The target is a DUF4304 domain-containing protein from Myxococcales, or possibly one domain of it: MTNRPMDRYRDAIVAALAKIGFKKRAGYAFTLDLAPNVLGWLGLNRATRHHGPGEVEINPIIGVRFQDIERLVAECRGEKFHAYQPPTIGSPLGYLMPENKYMAWMFVPGRSEEVASDMANAIATHGVPFMRSAVDLADVRPRLQECFGVADQLDYRRPAASLLAGDVEQARALLDNSLATLGARTDLAAEDFRRFAKSLRGRLPPP

The starting design is a 70-residue minibinder: MRRKSNTNLIYDAEHLISKLMRYFFFFDFDYDDIKKIMKKIMKKVIGDEGDPKLLIDFLDDYIYDYYEDP

Predicted structure:
């Protein structure tokens, strides 16, 4: 945990991202205030390849965190609410750029400020518009499949977002479909979802 | 209390991996280190050495403490 090669470049990265409005959070996650309860989210993901001594390859992950959705999901799952993690939707930066592919920035000793500035410019030009496109519930709700990571969060977020939008029948239908798909499973994930579904149903108005 | 079966152990390992990936995929952790941690946890969950629920509860507390703003 304490061996973090990115720490060599921290000051340059923080300074460059601060110039475009990002605040550093725990680890190398950053947030941008977009609207009440909506955060632009940036995660600086280290590539799994190793390079020469002192070299770090960074793949920025661009996201939006919709606090009302994440809070409702956490409450119904009985999980602790985390203020900044994870993003609600997201994408690697390169797929938001004209290149439309994996893109990474190589940090080397002696070029920290130059590379940090170049990366921040790409984030501002291509990442921030993505974030601003999802500041309303109506904008994010049809895009929840744009989740970054394991897709199992979709089964939690879609019914929660439907309830928040006042679409009670869609929330109910999504829960029923997910429960039917689970069937008789008795593993921890199935029990977790059943707990979530029971809690979320308790928040629905009566038919 | 649910009992261990091959199918449940696989789903429990996937559940644990999903939780790890939600919170640690976006950090400055080396993904090779994450993979090593996940392999050790999966062996413990799938094997007879650990209780999957206790491991998940431990991770919930660890994730919360890691991201608590000092």
């Amino acid at each position: 945990m304490t061996n973090r090669p990115m720490d060599r470049y921290r000051d340059a990265i923080v300074a460059a991202l601060a110039k475009i409005g990002f605040k550093k959070r725990a680890g190398y996650a950053f947030t941008l205030d977009l609207a009440p309860n909506v955060l632009g989210w940036l995660g600086l993901n280290r590539a799994t390849r190793h390079h020469g001594p002192g070299e770090v390859e960074i793949n920025p992950i661009i996201g939006v965190r919709f606090q009302d959705i994440e809070r409702l999901v956490a409450e119904c799952r009985g999980e602790k609410f985390h203020a900044y993690q994870p993003p609600t939707i997201g994408s690697p930066l390169g797929y938001l750029m004209p290149e439309n592919k994996y893109m990474a920035w190589m940090f080397v000793p002696g070029r920290s400020e130059e590379v940090a500035s170049d990366m921040a410019n790409a984030i501002a030009t291509h990442g921030v518009p993505f974030m601003r496109s999802a500041v309303d519930l109506a904008d994010v709700r049809p895009r929840l499949q744009e989740c970054f990571g394991v897709a199992d969060q979709l089964d939690y977020r879609r019914p929660a977002a439907s309830l928040l939008a006042g679409d009670v029948e869609q929330a109910r239908a999504l829960l029923d479909n997910s429960l039917a798909t689970l069937g008789a499973r008795t593993d921890l994930a199935a029990e977790d979802f059943r707990r979530f579904a029971k809690s979320l149903r308790g928040r629905l108005p009566p038919p | 209390m649910r009992r261990k079966s091959n199918t449940n152990l696989i789903y429990d390992a996937e559940h644990l991996i999903s939780k790890l990936m939600r919170y640690f995929f976006f950090f400055d952790f080396d993904y090779d280190d994450i993979k090593k941690i996940m392999k050790k946890i999966m062996k413990k969950v799938i094997g007879d050495e650990g209780d999957p629920k206790l491991l998940i509860d431990f991770l919930d507390d660890y994730i919360y403490d890691y991201y608590e703003d000092p």

The binder's first helix lies across the site, from the target's R185 to D192 stretch, past D152 and E79, to a hydrophobic patch around W41, I61 and F148. The following loop reaches target R46, and the third helix passes target K80 and H82. All structures and binding effects described here are computer predictions, not laboratory measurements.

What does D12Y+D32L do in the first trial?

This variant is predicted to bind more weakly than the starting design. Binder D12 hydrogen-bonds to the backbone of target L188, despite lying near the like-charged D187, while binder D32 has no lasting contact. Tyrosine may be too bulky for position 12, but the variant cannot be placed reliably, so that remains a guess.

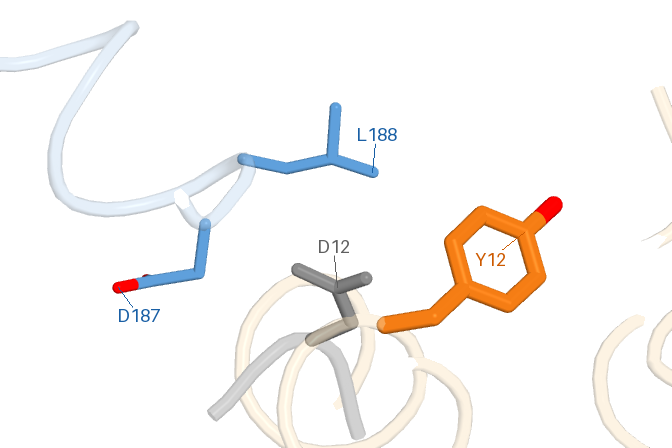
D12Y beside target D187 and L188, with the old side chain gray, the new one orange and target residues blue. Here and below, any dashes link polar atoms that lie close in one sampled model; the description keeps to bonds found in a majority of the models.

How does K19L+M21F+D32N+Y67F compare with the start?

Weaker binding is predicted again, with an uncertain pose. Leucine cannot keep binder K19's salt bridge to target E79, a plausible cost. The mutations also alter binder M21, which rests on target V150, and binder Y67, which meets target A26 and Q85, so no single cause stands out.

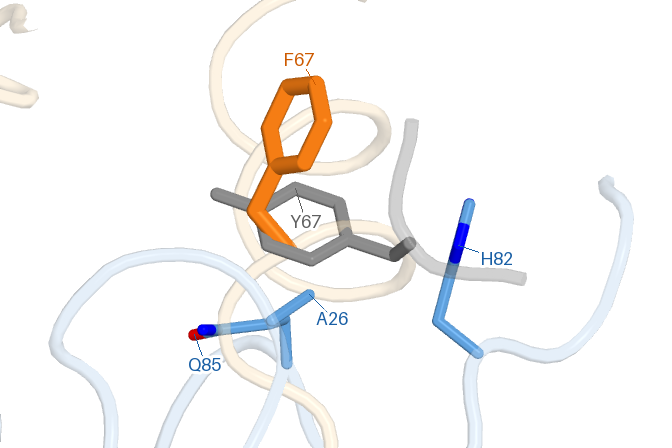
Y67F near target A26, H82 and Q85, with the variant laid onto the earlier pose.

What about H15D+D61N?

The pair is predicted to bind much more weakly, and no dependable pose emerges. Binder H15 sits against target L188, A189 and D192, where aspartate would bring a negative charge to nonpolar side chains and another acid. D61N also removes the charge that pairs with target K80. Either could contribute.

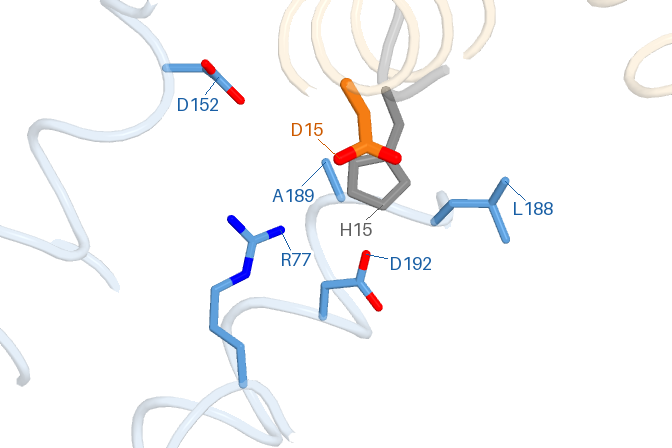
H15D among target R77, D152, L188, A189 and D192.

What happens with D12N+F24R?

It is predicted to bind more tightly and becomes the best design so far. Binder N12 keeps the hydrogen bond to the target's L188 backbone without a negative charge beside D187, which probably eases repulsion. Binder R24 reaches target F148, whereas F24 had no regular partner.

The pose also moves. Binder F25 gains a backbone hydrogen bond with target Y28 and contacts with G43 and L44, while binder D61 loses its salt bridge to target K80. The gain cannot be assigned to either mutation alone.

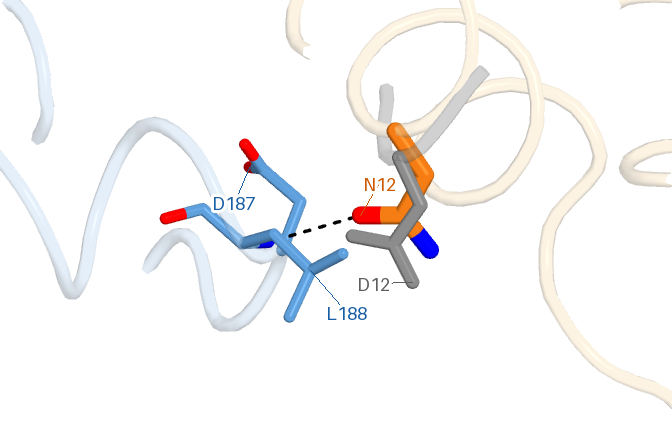
D12N next to target D187 and L188.

With those two mutations in place, how does M21K+D28G fare?

The prediction is for weaker binding, without a trustworthy pose. Binder M21 only grazes target G149 and V150, but D28, in the binder's loop, lies against target R4 and Y28 and forms a salt bridge with R46. Glycine gives up those side-chain contacts and may loosen the loop, although the new lysine could also be responsible.

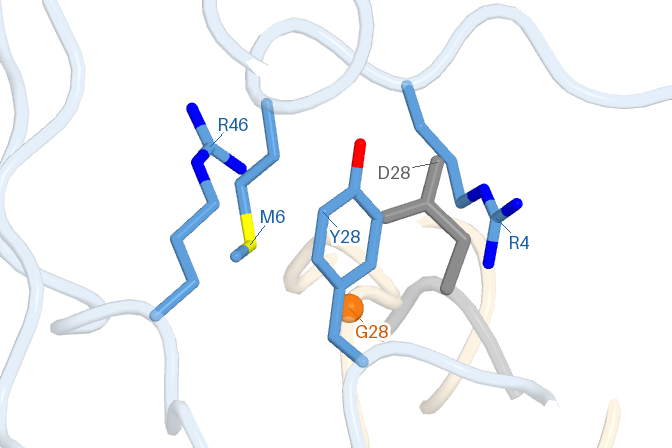
D28G with target R4, M6, Y28 and R46.

What is the effect of H15F+P70Q?

Predicted binding is about the same, so neither mutation is kept. Binder F15 meets target L188, A189 and D192 just as histidine does, and Q70, at the binder's tip, adds a contact with target A26. The backbone hydrogen bond to target R46 passes from binder D28 to F29.

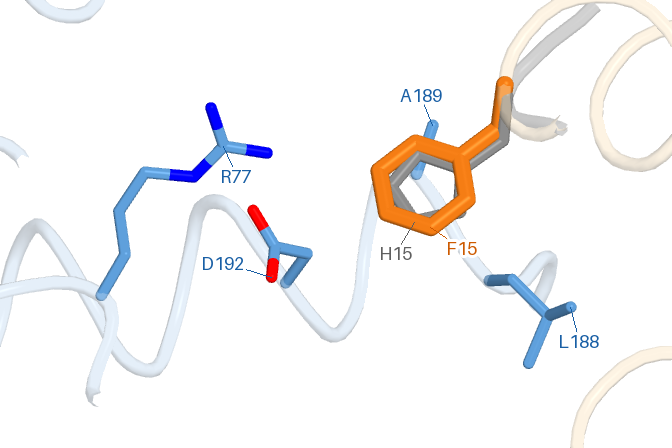
H15F near target R77, L188, A189 and D192.

And H15F by itself?

It too is predicted to bind about as tightly as the best design so far, and is set aside. The ring keeps the same neighbours. Farther away, binder D33 trades a salt bridge with target R49 for one with R4, with no evident net benefit.

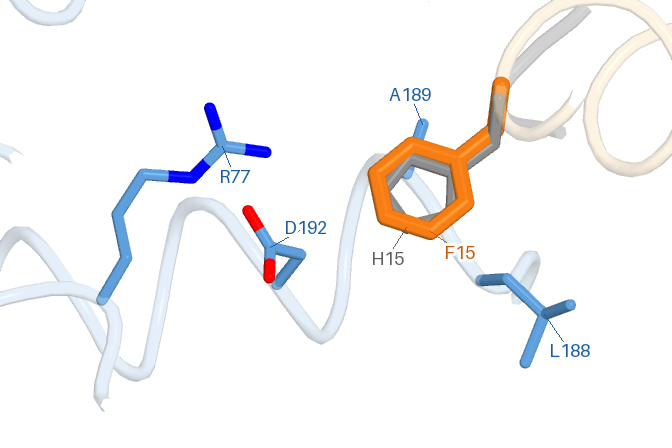
H15F as a single mutation, with target R77, L188, A189 and D192.

Where does Y31N+Y67E lead?

Tighter binding is predicted, and both mutations are carried forward. Binder Y31 only brushes target R46, whereas N31 forms a backbone-to-backbone hydrogen bond with it. The backbones of binder F27 and F29 now bond to R46 too, although binder D28 loses its bonds there.

In the binder's third helix, E67 exchanges tyrosine's contact with target N45 for a salt bridge to K80 and a hydrogen bond to H82. Both the loop's new fit and this charge pairing could help.

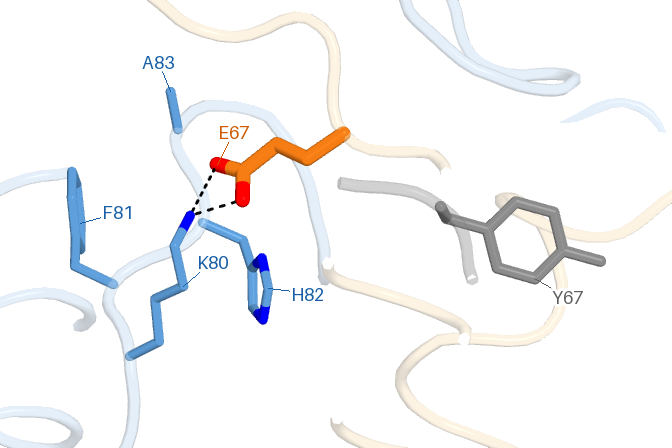
Y67E by target K80, F81, H82 and A83, with the old binder laid onto the new pose.

What does H15F do on this updated background?

This time it is predicted to bind more tightly, and it joins the best design so far. Binder F15 still touches target L188, A189 and D192. Elsewhere, binder F25 gains target I61, while binder I63 and Y64 draw away from target H82 and K80.

Phenylalanine may suit the nonpolar L188 and A189 better than histidine does, but the contacts do not explain why the benefit appears only now. A mutation's value can depend on the rest of the binder.

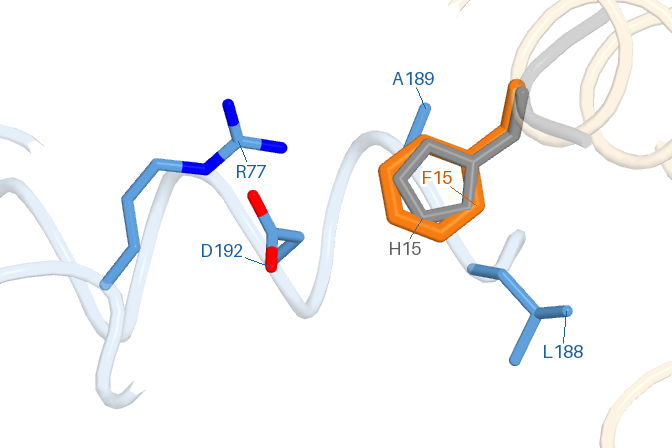
H15F on the updated background, beside target R77, L188, A189 and D192.

How does N8I+F26K turn out?

Far weaker binding is predicted, and the binder's placement becomes unreliable. Isoleucine cannot reproduce the side-chain hydrogen bonding of binder N8, which bonds to target T186. Lysine puts a charge where binder F26 nestles against target A26, H82 and Q85, and may be poorly accommodated there. The trial does not separate these effects.

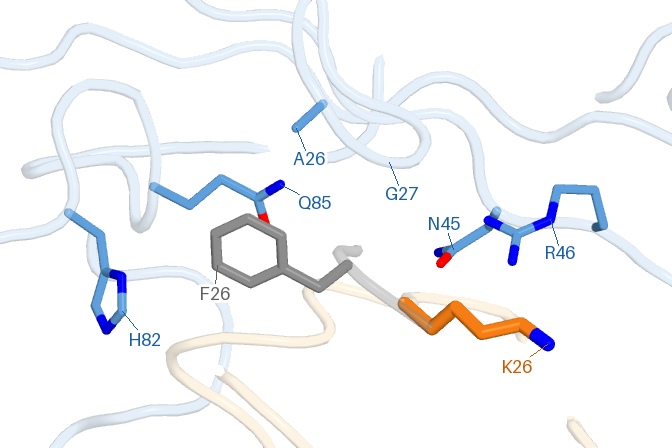
F26K near target A26, H82 and Q85, with the variant laid onto the earlier pose.

What comes of Y11R+D28G?

The variant is predicted to bind more weakly. Binder R11 keeps tyrosine's contacts with target R185 and D187, but brings like charges together at R185. Binder G28 loses aspartate's salt bridge to target R4 and hydrogen bond to Y28. The pose shifts, and binder F27 and D30 lose hydrogen bonds to target R46 and T48. Both variants with D28G have lost ground, which casts suspicion on the glycine.

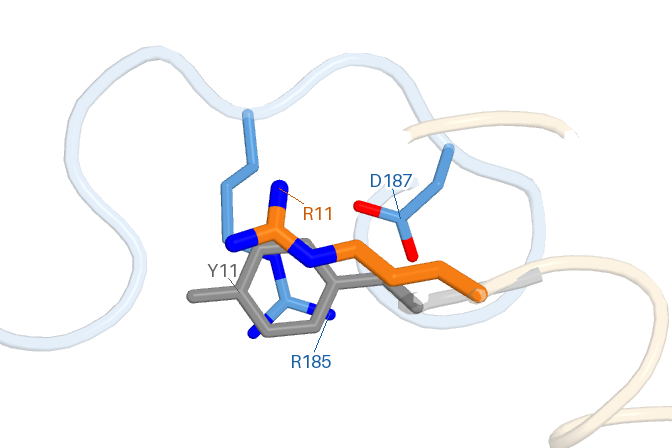
Y11R against target R185 and D187.

And if the mutations are Y11R+Y23F+F26L+Y64D?

Together they are predicted to bind more tightly, giving a new best design so far. Binder D64 forms a salt bridge with target K80, which tyrosine hardly reached, and this is the clearest new attraction. Binder F23 keeps target H82 and Q85 but loses P86, and the smaller L26 retains only target A26.

Binder R11 again lies near target R185, so that like-charge pairing is tolerable here. Whether arginine itself helps is unresolved.

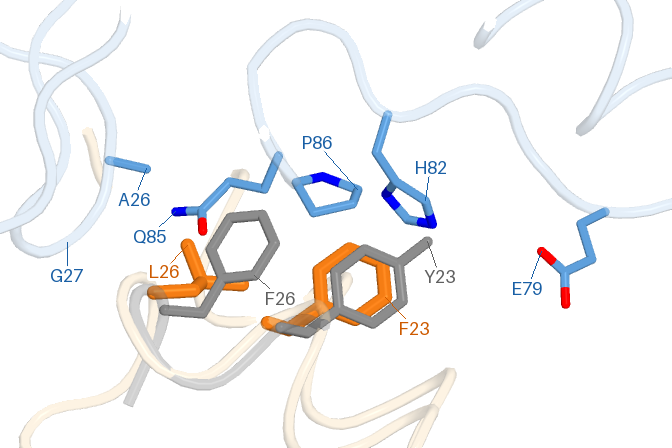
F26L and Y23F with target A26, G27, E79, H82, Q85 and P86.

What does E49M+K53R change?

Binding is predicted to weaken, and the pair is dropped. Binder position 49 stays clear of the target with either residue. Binder R53 keeps lysine's contact with target L188 and adds a salt bridge to E191. These contacts do not account for the loss, and they show that an extra salt bridge need not improve a design.

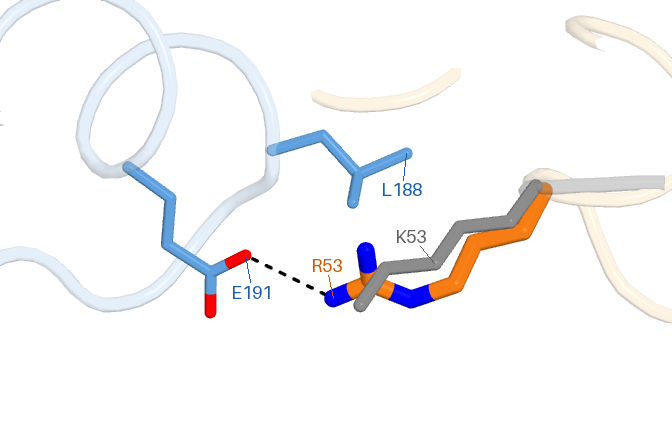
K53R near target L188 and E191.

How does the interface respond to F23H+D28Y+F29Q+N31D?

This combination is predicted to bind much more weakly. Binder H23 stays against target H82, but the loop region comes loose. The binder's new Y28 only skims the target's Y28 and has no salt bridge to R4, and binder Q29 and D31 lose the backbone hydrogen bonds to target R46.

In the shifted pose, binder F25 also loses its backbone bond to target Y28. Disruption of this network probably outweighs the gains, which include a salt bridge from binder R11 to target D187.

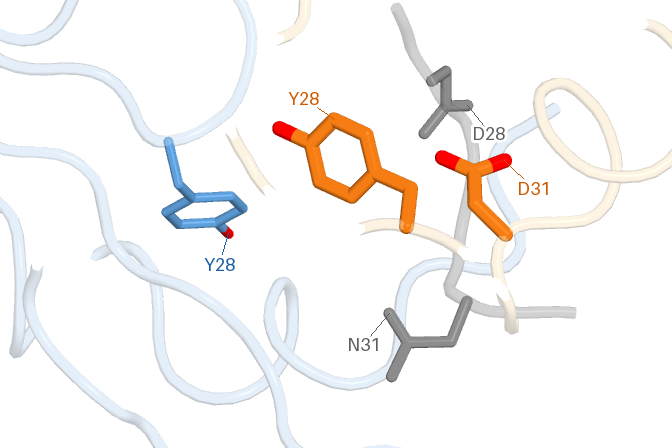
D28Y and N31D with target Y28, the old binder laid onto the new pose.

What about N8D alone?

Little changes in predicted binding, and N8 stays. Binder D8 loses the hydrogen bond to target T186 and sits near the like-charged D187. Both look unfavourable, so the result suggests that this edge of the interface contributes little.

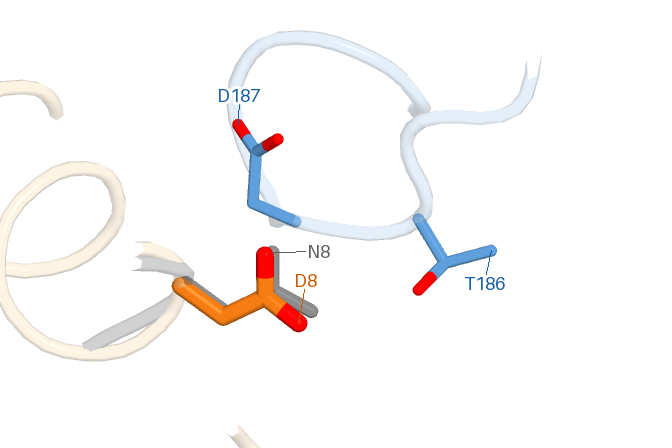
N8D beside target T186 and D187.

How does L26F+N31S compare with the best design so far?

It is predicted to bind more weakly. Binder F26 recovers contacts with target H82 and Q85, and S31 keeps the backbone bond to target R46 while adding another hydrogen bond there. However, binder R24 loses its hydrogen bond to target N45, and binder D28 its salt bridge to target R4. Local gains may come at the expense of neighbouring interactions.

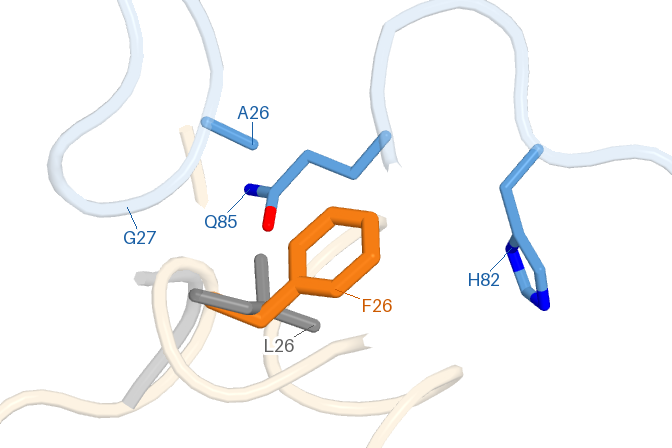
L26F among target A26, G27, H82 and Q85.

What follows from F25A+P70M?

The variant is predicted to bind about equally well and is not adopted. Binder A25 keeps the backbone hydrogen bond with target Y28 and touches A29 and W41, but gives up the ring's contacts with target G43, L44, N45, I61 and F148. Binder M70 adds target R25 to its contact with A26. Either the backbone bond matters more than the ring, or methionine offsets the loss.

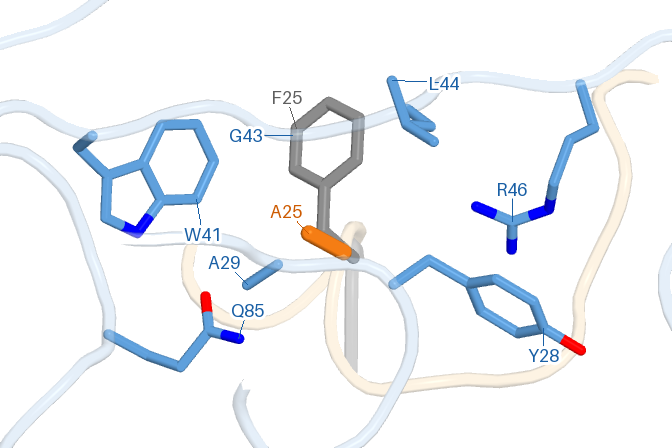
F25A with target Y28, A29, W41, G43, L44, R46 and Q85.

Which design comes out best overall?

The design from the twelfth trial carries Y11R+D12N+H15F+Y23F+F24R+F26L+Y31N+Y64D+Y67E. It is predicted to bind much more tightly than the start, with a confidently modelled interface.

Its sequence is: MRRKSNTNLIRNAEFLISKLMRFRFLFDFDNDDIKKIMKKIMKKVIGDEGDPKLLIDFLDDYIDDYEEDP

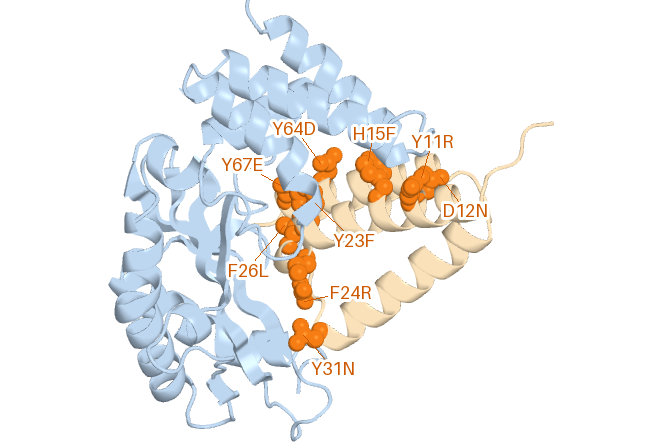
The final complex, with the target pale blue, the binder pale orange and side chains that differ from the start as orange spheres.

What does this target want from a binder?

Along the binder's first helix, the predictions favor a small, neutral hydrogen-bonding residue at 12 beside target D187 and L188, and phenylalanine at 15 against target L188 and A189. H15F is the only gain isolated by a single mutation, and it depends on the background. Binder K19 and R22 supply positive charges for target E79. Nonpolar residues suit binder positions 23 and 26, with leucine sufficient at 26, while the ring at 25 may be dispensable.

Around the loop, they favor backbone hydrogen bonds from binder position 25 to target Y28 and from 27, 29 and 31 to target R46, with aspartate at 28 facing target R4. On the third helix, they favor acids at 64 and 67 facing target K80.

They count against bulk at binder position 12, an acid at 15, lysine at 26 and replacement of D28, although each of these was tried only alongside other mutations. Preserving the loop's hydrogen-bond network looks more useful than adding contacts at the edges.